Mutating a minibinder against a DUF4259 domain protein

The target is a DUF4259 domain-containing protein from Limnoglobus roseus.

Target sequence: MGSWGPEPWANDTASDWYDDLFEQTGFARRVEEAMRLDVSGDEETVRAAAYLVVVLARGTVWPGDRRAVLELAASKLQEMLDREDELDLPDHHLDRVREELQVLRDRLAGGRG

Starting binder sequence: MSIREAIEALRELMEAMMEELFEELNLSPEERERERRAVERLFRKIARELEEEEAERRRRRRR

Modelled complex:
């Protein structure tokens, strides 16, 4: 049995339980579907879905191909930055998107986490 | 586990991990509330869809 932190989700037993939970609900798939929406029409939904990935795709909580979902979230946040003039987002919103994107990139660069 | 129990477990996990991330990123109270509101809106939509799909499956089995 492995544990990698003091949080209630940071151990193998909790991870197995969350795998079953996500499988039963299809929650990860539903978040990914929301994240794939067009940023020009649904930017708030896409942003919220990417943020759920930032929150939940840590350690072994997110089921399936965690690298793929992190890459998807990062690509959507980068798209918002690339299209900032079209989306007309306030500067402080863009600053938060940049911070969230950096979290995602750090996880992708750091390997498994 | 029932769909209602699963939805509540997801909510509890989301809230716990979100609060930890708020501390990690040192968000202001206003920023935290904005993020909570945005995420809750998406979560409520997903939760309603899950409950409706479960209810519809039960009706279809009875037909």

Nothing here was measured: every structure and outcome is a computed prediction.

In the binder's first helix, L13 packs on the target's W9, Y18, F22 and L56, while L27, in the following loop, grazes the target's R96. What do L13F and L27H do to binding? Predicted binding becomes much stronger. F13 keeps those neighbors and reaches V61, which the binder's M17 gives up, and H27 hydrogen-bonds to the target's E99. Fuller packing in a hydrophobic pocket, a polar partner for the glutamate, or both may be responsible. This variant becomes the parent, the design we mutate and compare against.

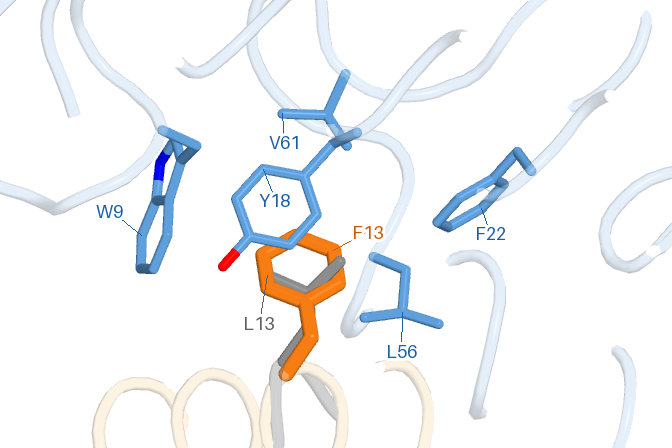
L13F beside the target's W9, Y18, F22, L56 and V61, with the old side chain gray, the new one orange and target residues blue. Only one of the repeated predictions is pictured each time, with dashes for its possible hydrogen bonds; a bond that most other predictions lack is treated as absent in the text.

The binder's E24 brushes the target's R58, while its R41 and E49 form salt bridges with the target's E44 and R30. Are E24D, R41K and E49D predicted to strengthen or weaken binding? To weaken it greatly. D24 gains a bridge to R58 and K41 keeps its own, but D49 hardly reaches R30. Shortening may matter even when charge is preserved, though these contacts poorly explain so large a loss.

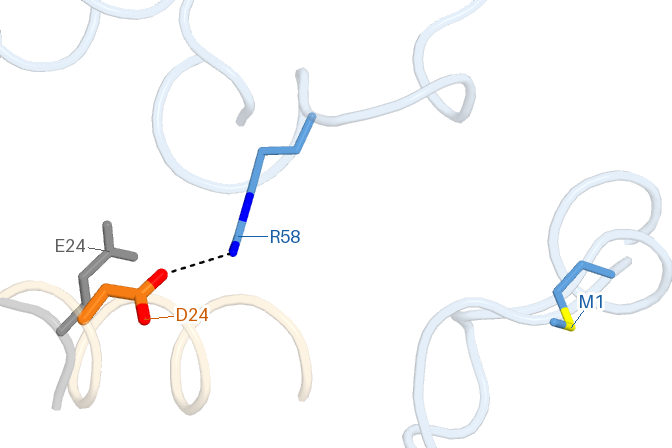
E24D with the target's M1 and R58.

On the binder's second helix, E35 packs against and hydrogen-bonds to the target's Y51, close to the like charge of E100. The binder's E53 pairs with the target's R30. Is the interaction likely to be reinforced by E35S and E53Y? No, it is likely to be badly undermined. The variant has no reliable predicted placement, so we cannot read its contacts. Removing two acids that had polar partners is a plausible cause.

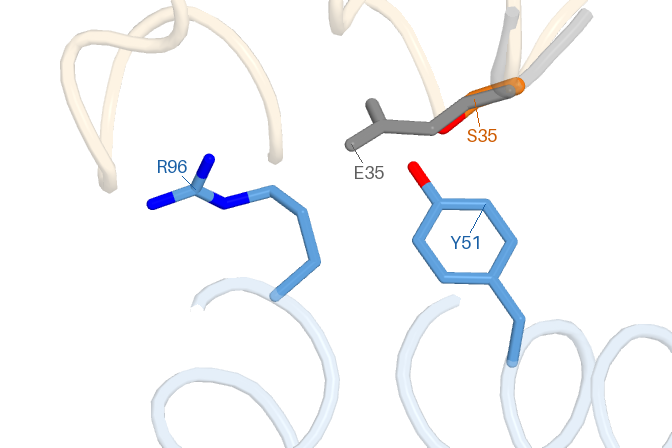
E35S, with the variant overlaid on the parent's pose, near the target's Y51 and R96.

The binder's R34 sits near another positive charge, the target's R96, while E35 holds the target's Y51 and E49 its R30. Does binding rise after R34L, E35A and E49P? No, it is predicted to fall steeply. L34 finds no lasting partner, and A35 and P49 only skim Y51 and R30. Any relief of repulsion seems outweighed by the lost polar bonds, and proline may also disturb the helix.

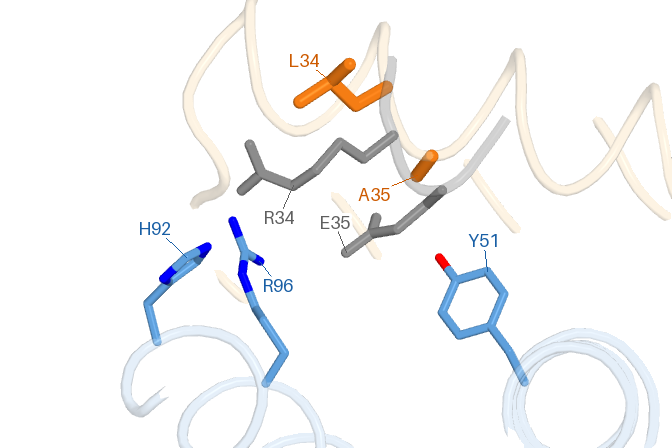
E35A and R34L with the target's Y51, H92 and R96.

The binder's M17 lies across the target's W9, V55, L56 and R58, and its E31 just reaches R96. Do M17A and E31Q tend to improve or spoil binding? In the prediction they spoil it severely. Q31 now packs on R96, but A17 keeps only W9 and V55. Alanine probably leaves empty space that methionine filled, and losing an acid near an arginine may add to the cost.

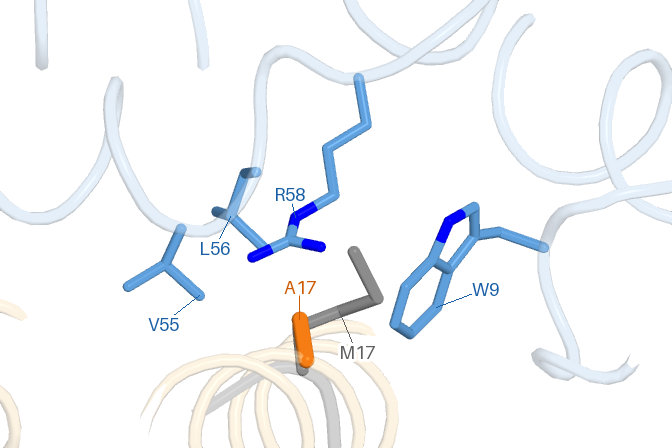
M17A with the target's W9, V55, L56 and R58.

The binder's L25 rests on the target's E99, and its L42 on A48, A49 and L52. Do L25K and L42T represent an improvement? No, a large predicted regression. K25 touches E99 and V103 without forming a salt bridge, T42 loses A49, and the binder's M1 leaves the target's W17 and Q24. Threonine is smaller, more polar and less comfortable in a helix than leucine, so it probably suits this nonpolar patch poorly.

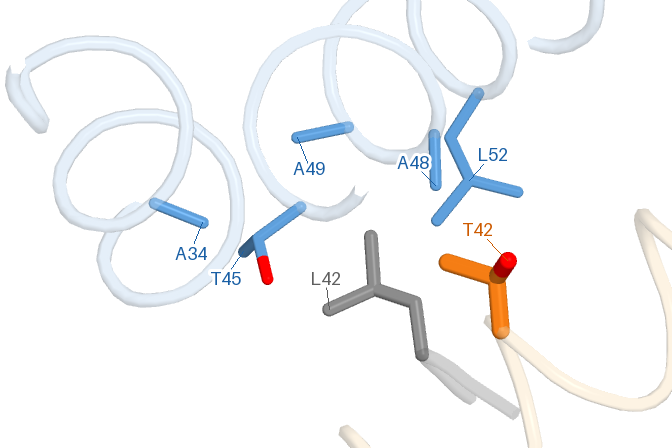
L42T with the target's A34, T45, A48, A49 and L52.

The binder's L10 packs on the target's L21, F22, T25 and F27. Its own L21 lies on the target's Y51 and V55, and its E35 bonds to Y51 near E100. What follows from L10M, L21Y and E35D? Predicted binding becomes stronger. M10 keeps all but T25, and Y21 adds V54. D35 retains the Y51 hydrogen bond and trades the nearby like charge for a salt bridge with R96. Broader packing and a better placed acid could both contribute. All three mutations carry forward in the new parent.

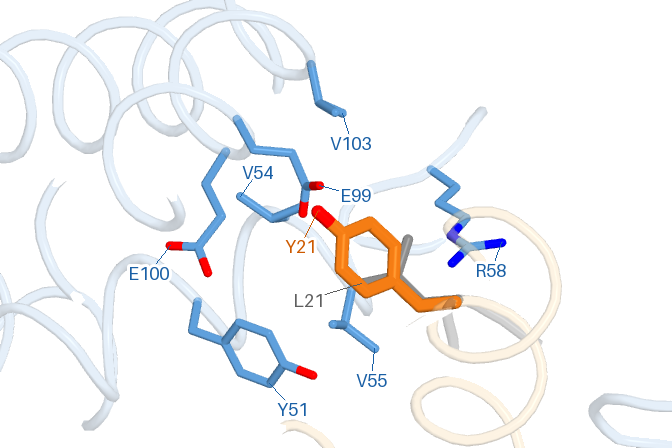
L21Y with the target's Y51, V54, V55 and nearby residues.

The binder's A9 sits against the target's W17 and L21, and its F43 against F27. Should we expect A9L and F43L to strengthen or weaken binding? To weaken it considerably. L9 touches only W17, L43 has no persistent contact, and the binder's M1 loses its backbone hydrogen bond to the target's Q24. Leucine may be too bulky for the first site and too short for the second.

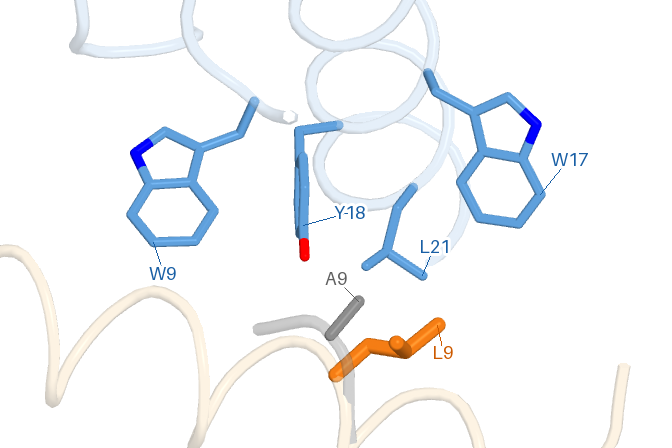
A9L with the target's W9, W17, Y18 and L21.

The binder's A6 lightly touches the target's L21, Q24 and T25, its E8 has no regular partner, and its E20 pairs with R58. Are A6V, E8R and E20D likely to reinforce the interaction? No, they likely undermine it. V6 packs on the target's L21, R8 stays unengaged, and D20 keeps the salt bridge. However, the binder's A9 leaves that leucine and M1 loses its bond to Q24, so valine may be nudging this end of the helix out of place.

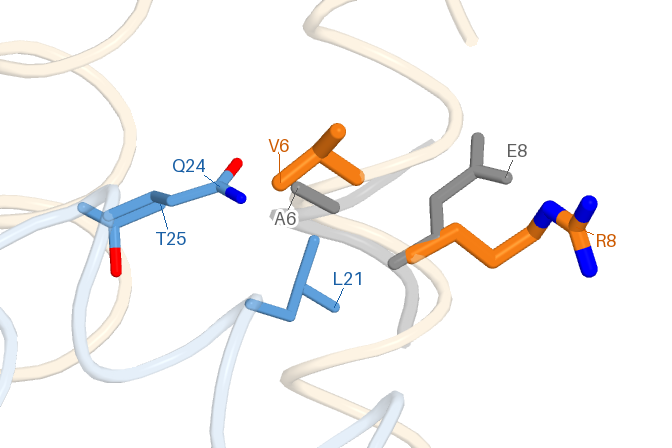
A6V and E8R with the target's L21, Q24 and T25.

The binder's E15 makes no lasting contact, its Y21 covers the target's Y51, V54 and V55, and its D35 links to Y51 and R96. Does binding rise with E15D, Y21L and D35N? No, the prediction drops sharply. D15 remains free, and the binder's L21 touches the same residues as the tyrosine. N35 still packs on Y51 but loses both the hydrogen bond and the salt bridge. That suggests the charge matters, although this variant does not isolate it.

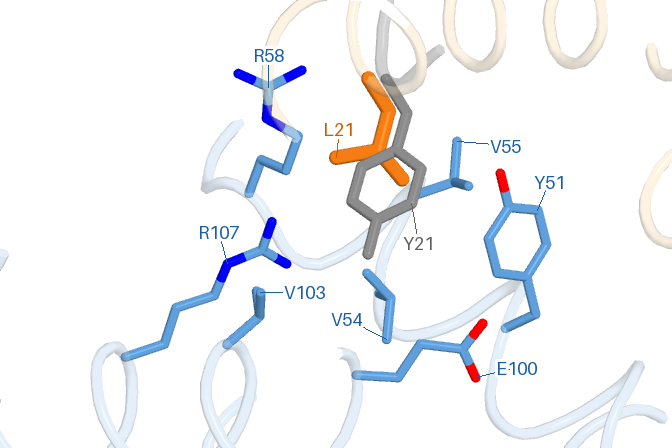
Y21L with the target's Y51, V54, V55 and their surroundings.

Neither A16 nor E19 of the binder is in steady contact with the target. Would A16L and E19W improve binding or spoil it? They are predicted to spoil it. L16 reaches the target's P8 and the binder's M17 regains W9, while W19 finds no partner. The contacts do not explain the decline, though an exposed tryptophan generally offers little.

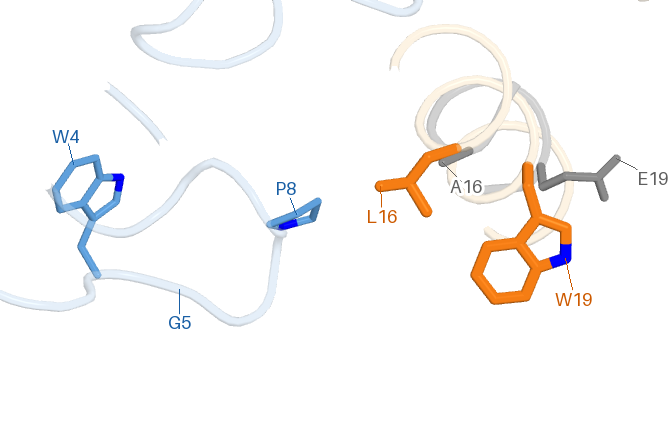
A16L and E19W with the target's W4, G5 and P8.

The binder's M10 touches the target's L21, F22 and F27, and its Y21 touches Y51, V54 and V55. Is restoring both leucines, with M10L and Y21L, an improvement? No, a predicted regression. The leucines keep those neighbors and L10 regains T25, but the binder's E20 and R34 now lie near like charges, the target's E7 and R96. Since D35 is still present, M10, Y21 or the pair appears to contribute in its own right.

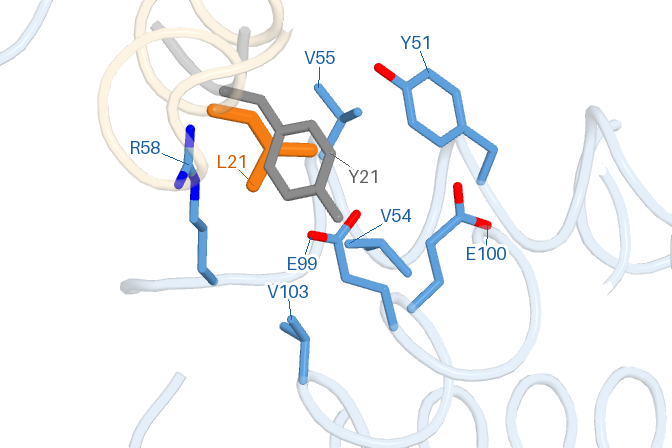
Y21L with target residues including Y51, V54, V55 and E100.

The binder's F13 sits among the target's Y18, F22, L56 and V61, with its M17 on L56 and its E20 paired with R58. What consequence do F13L, M17Q and E20D have? Computed binding becomes weaker. L13 keeps only Y18 and F22, Q17 lies on V55 and L56, and D20 scarcely meets R58. Thinner packing, a polar amide on nonpolar surface and a lost salt bridge are all candidate causes.

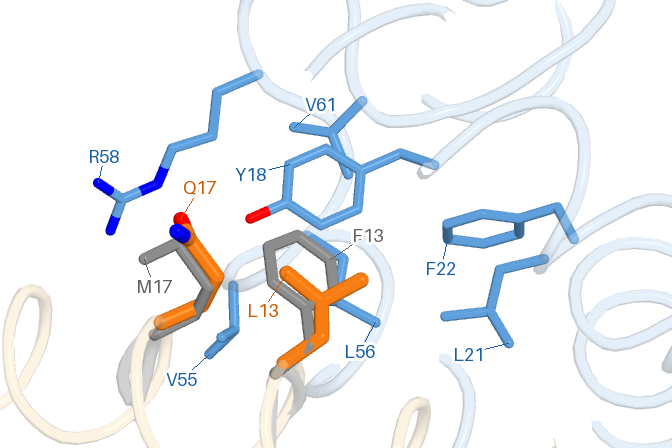
F13L and M17Q with target residues including Y18, F22, V55, L56 and V61.

The binder's L42 covers the target's A48 and A49, and its E53 bridges to R30. Are L42R and E53A predicted to strengthen or weaken binding? To weaken it by a wide margin. R42 lies on A48 and L52, A53 only grazes R30, and the binder's M18 comes off the target's Y51. Placing a charge on a hydrophobic patch while removing a salt bridge is probably costly.

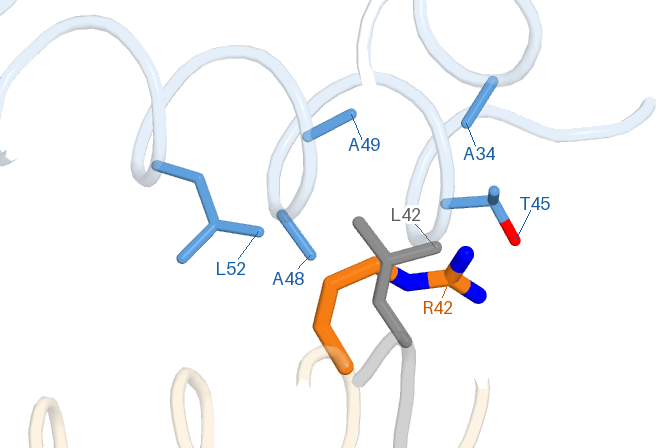
L42R with the target's A34, T45, A48, A49 and L52.

Return to the binder's M17, on the target's L56, and E20, paired with R58. Is the interaction likely to be reinforced by M17F and E20R? No, it is likely to be greatly undermined. F17 spreads over W9, V55, L56 and R58, and R20 bridges to the target's E7 instead. Meanwhile the binder's M1 and H27 lose their hydrogen bonds to Q24 and E99. The local gains may come at the price of shifting the whole helix.

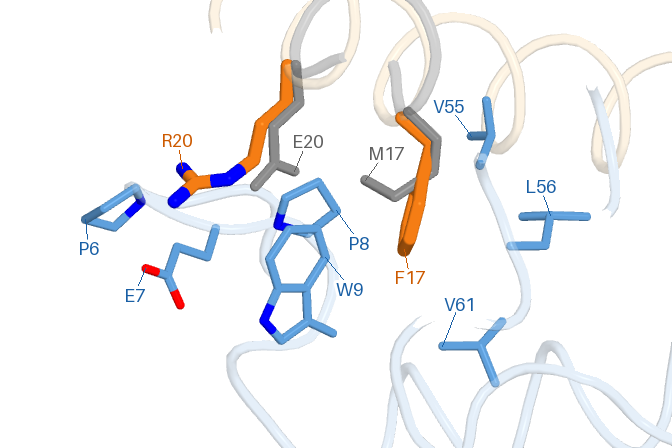
M17F and E20R with target residues including E7, W9, V55 and L56.

The binder's S2 and F22 make glancing contact with the target's Q24 and Y51, respectively, and its A9 packs on W17 and L21. Does binding rise after S2Y, A9M and F22Y? No, it is predicted to fall a long way. Y2 has no stable partner, M9 keeps alanine's neighbors, and Y22 hydrogen-bonds to Y51. The binder's M1 again loses its bond to Q24. As with leucine at position 9, crowding is possible, though the contacts leave the size of the loss unexplained.

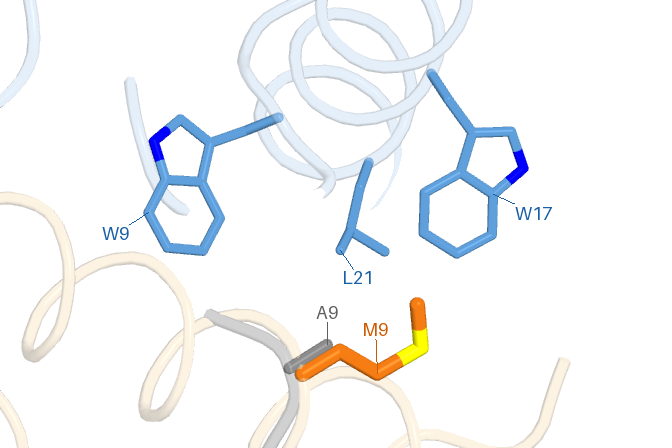
A9M with the target's W9, W17 and L21.

The binder's F13 contacts the target's Y18, F22, L56 and V61, and its L50 contacts T25 and R30. Do F13L and L50V tend to improve or spoil binding? Seemingly neither, as the prediction stays about level, and the parent is kept. L13 settles on W9 and Y18, V50 keeps both neighbors, and the binder's I3 and A6 pick up the target's Q24. Leucine is evidently tolerable at 13 in this setting, which cautions against crediting the early gain to phenylalanine alone.

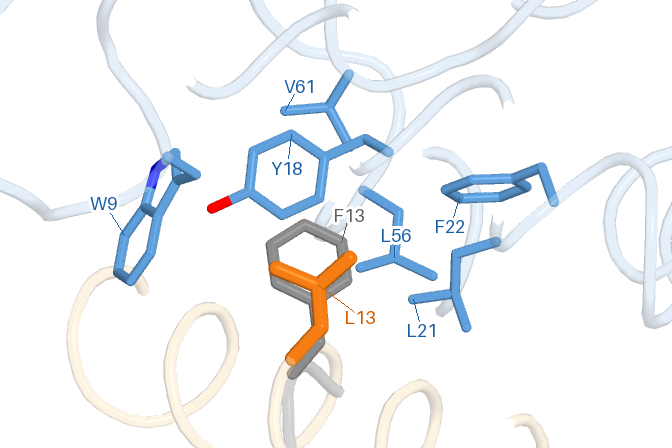
F13L with the target's W9, Y18, L21, F22, L56 and V61.

With the binder's F13 in that same pocket, E15 unengaged and E20 paired with the target's R58, do F13K, E15D and E20K represent an improvement? No, a major predicted regression. No dependable bound arrangement emerges, so any explanation rests on chemistry: one lysine would bring charge into a hydrophobic pocket, and the other would face an arginine.

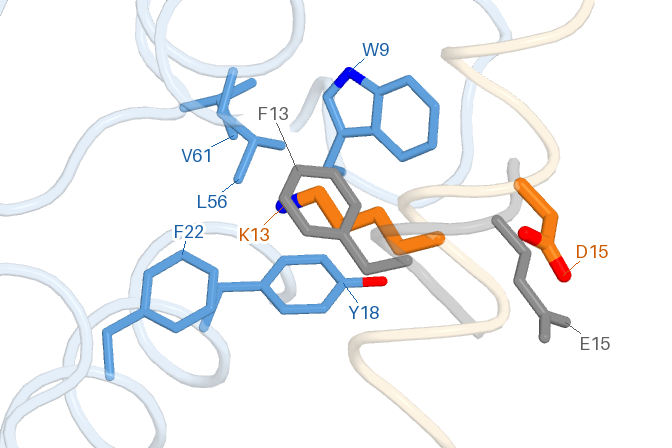
F13K and E15D with the target's W9, Y18, F22, L56 and V61.

The best design overall is the parent carrying L10M, L13F, L21Y, L27H and E35D. Its interface is confidently modelled, and it is predicted to bind far better than the starting binder.

Final binder sequence: MSIREAIEAMREFMEAMMEEYFEELNHSPEERERDRRAVERLFRKIARELEEEEAERRRRRRR

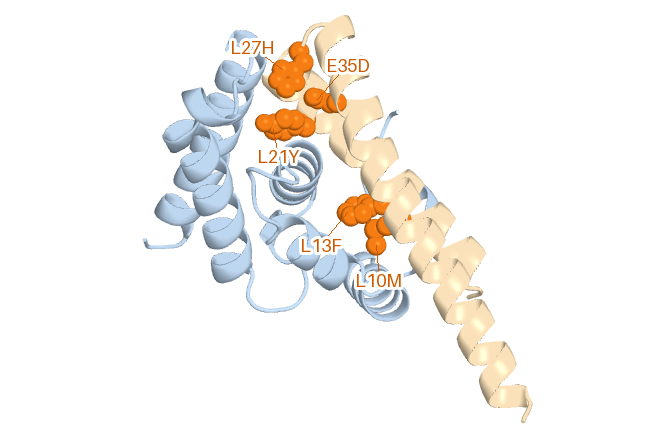
The whole final complex, with the target pale blue, the binder pale orange and side chains that differ from the start as orange spheres.

What, then, does this target want? Mutations always came in groups, so the lessons for single positions are inferences. The predictions favor a continuous hydrophobic face on the binder's first helix: M10 against the target's L21, F22 and F27, phenylalanine or perhaps leucine at 13 in the pocket by Y18, M17 on L56, and M18 and Y21 over Y51 and V55. A small residue appears to suit position 9, against the target's W17. On the binder's second helix, they favor keeping L42 on the target's A48 and A49, and F43 on its F27.

Around that core, the predictions favor polar side chains of suitable charge and reach: binder H27 for the target's E99, D35 for Y51 and R96, and glutamates at 20 and 24 for R58 and at 49 and 53 for R30. They disfavor charged or polar residues in the hydrophobic sites, neutralizing or reversing those acids, and added bulk near the binder's N-terminus. An extra contact is no assurance of better predicted binding, especially when contacts elsewhere are lost with it.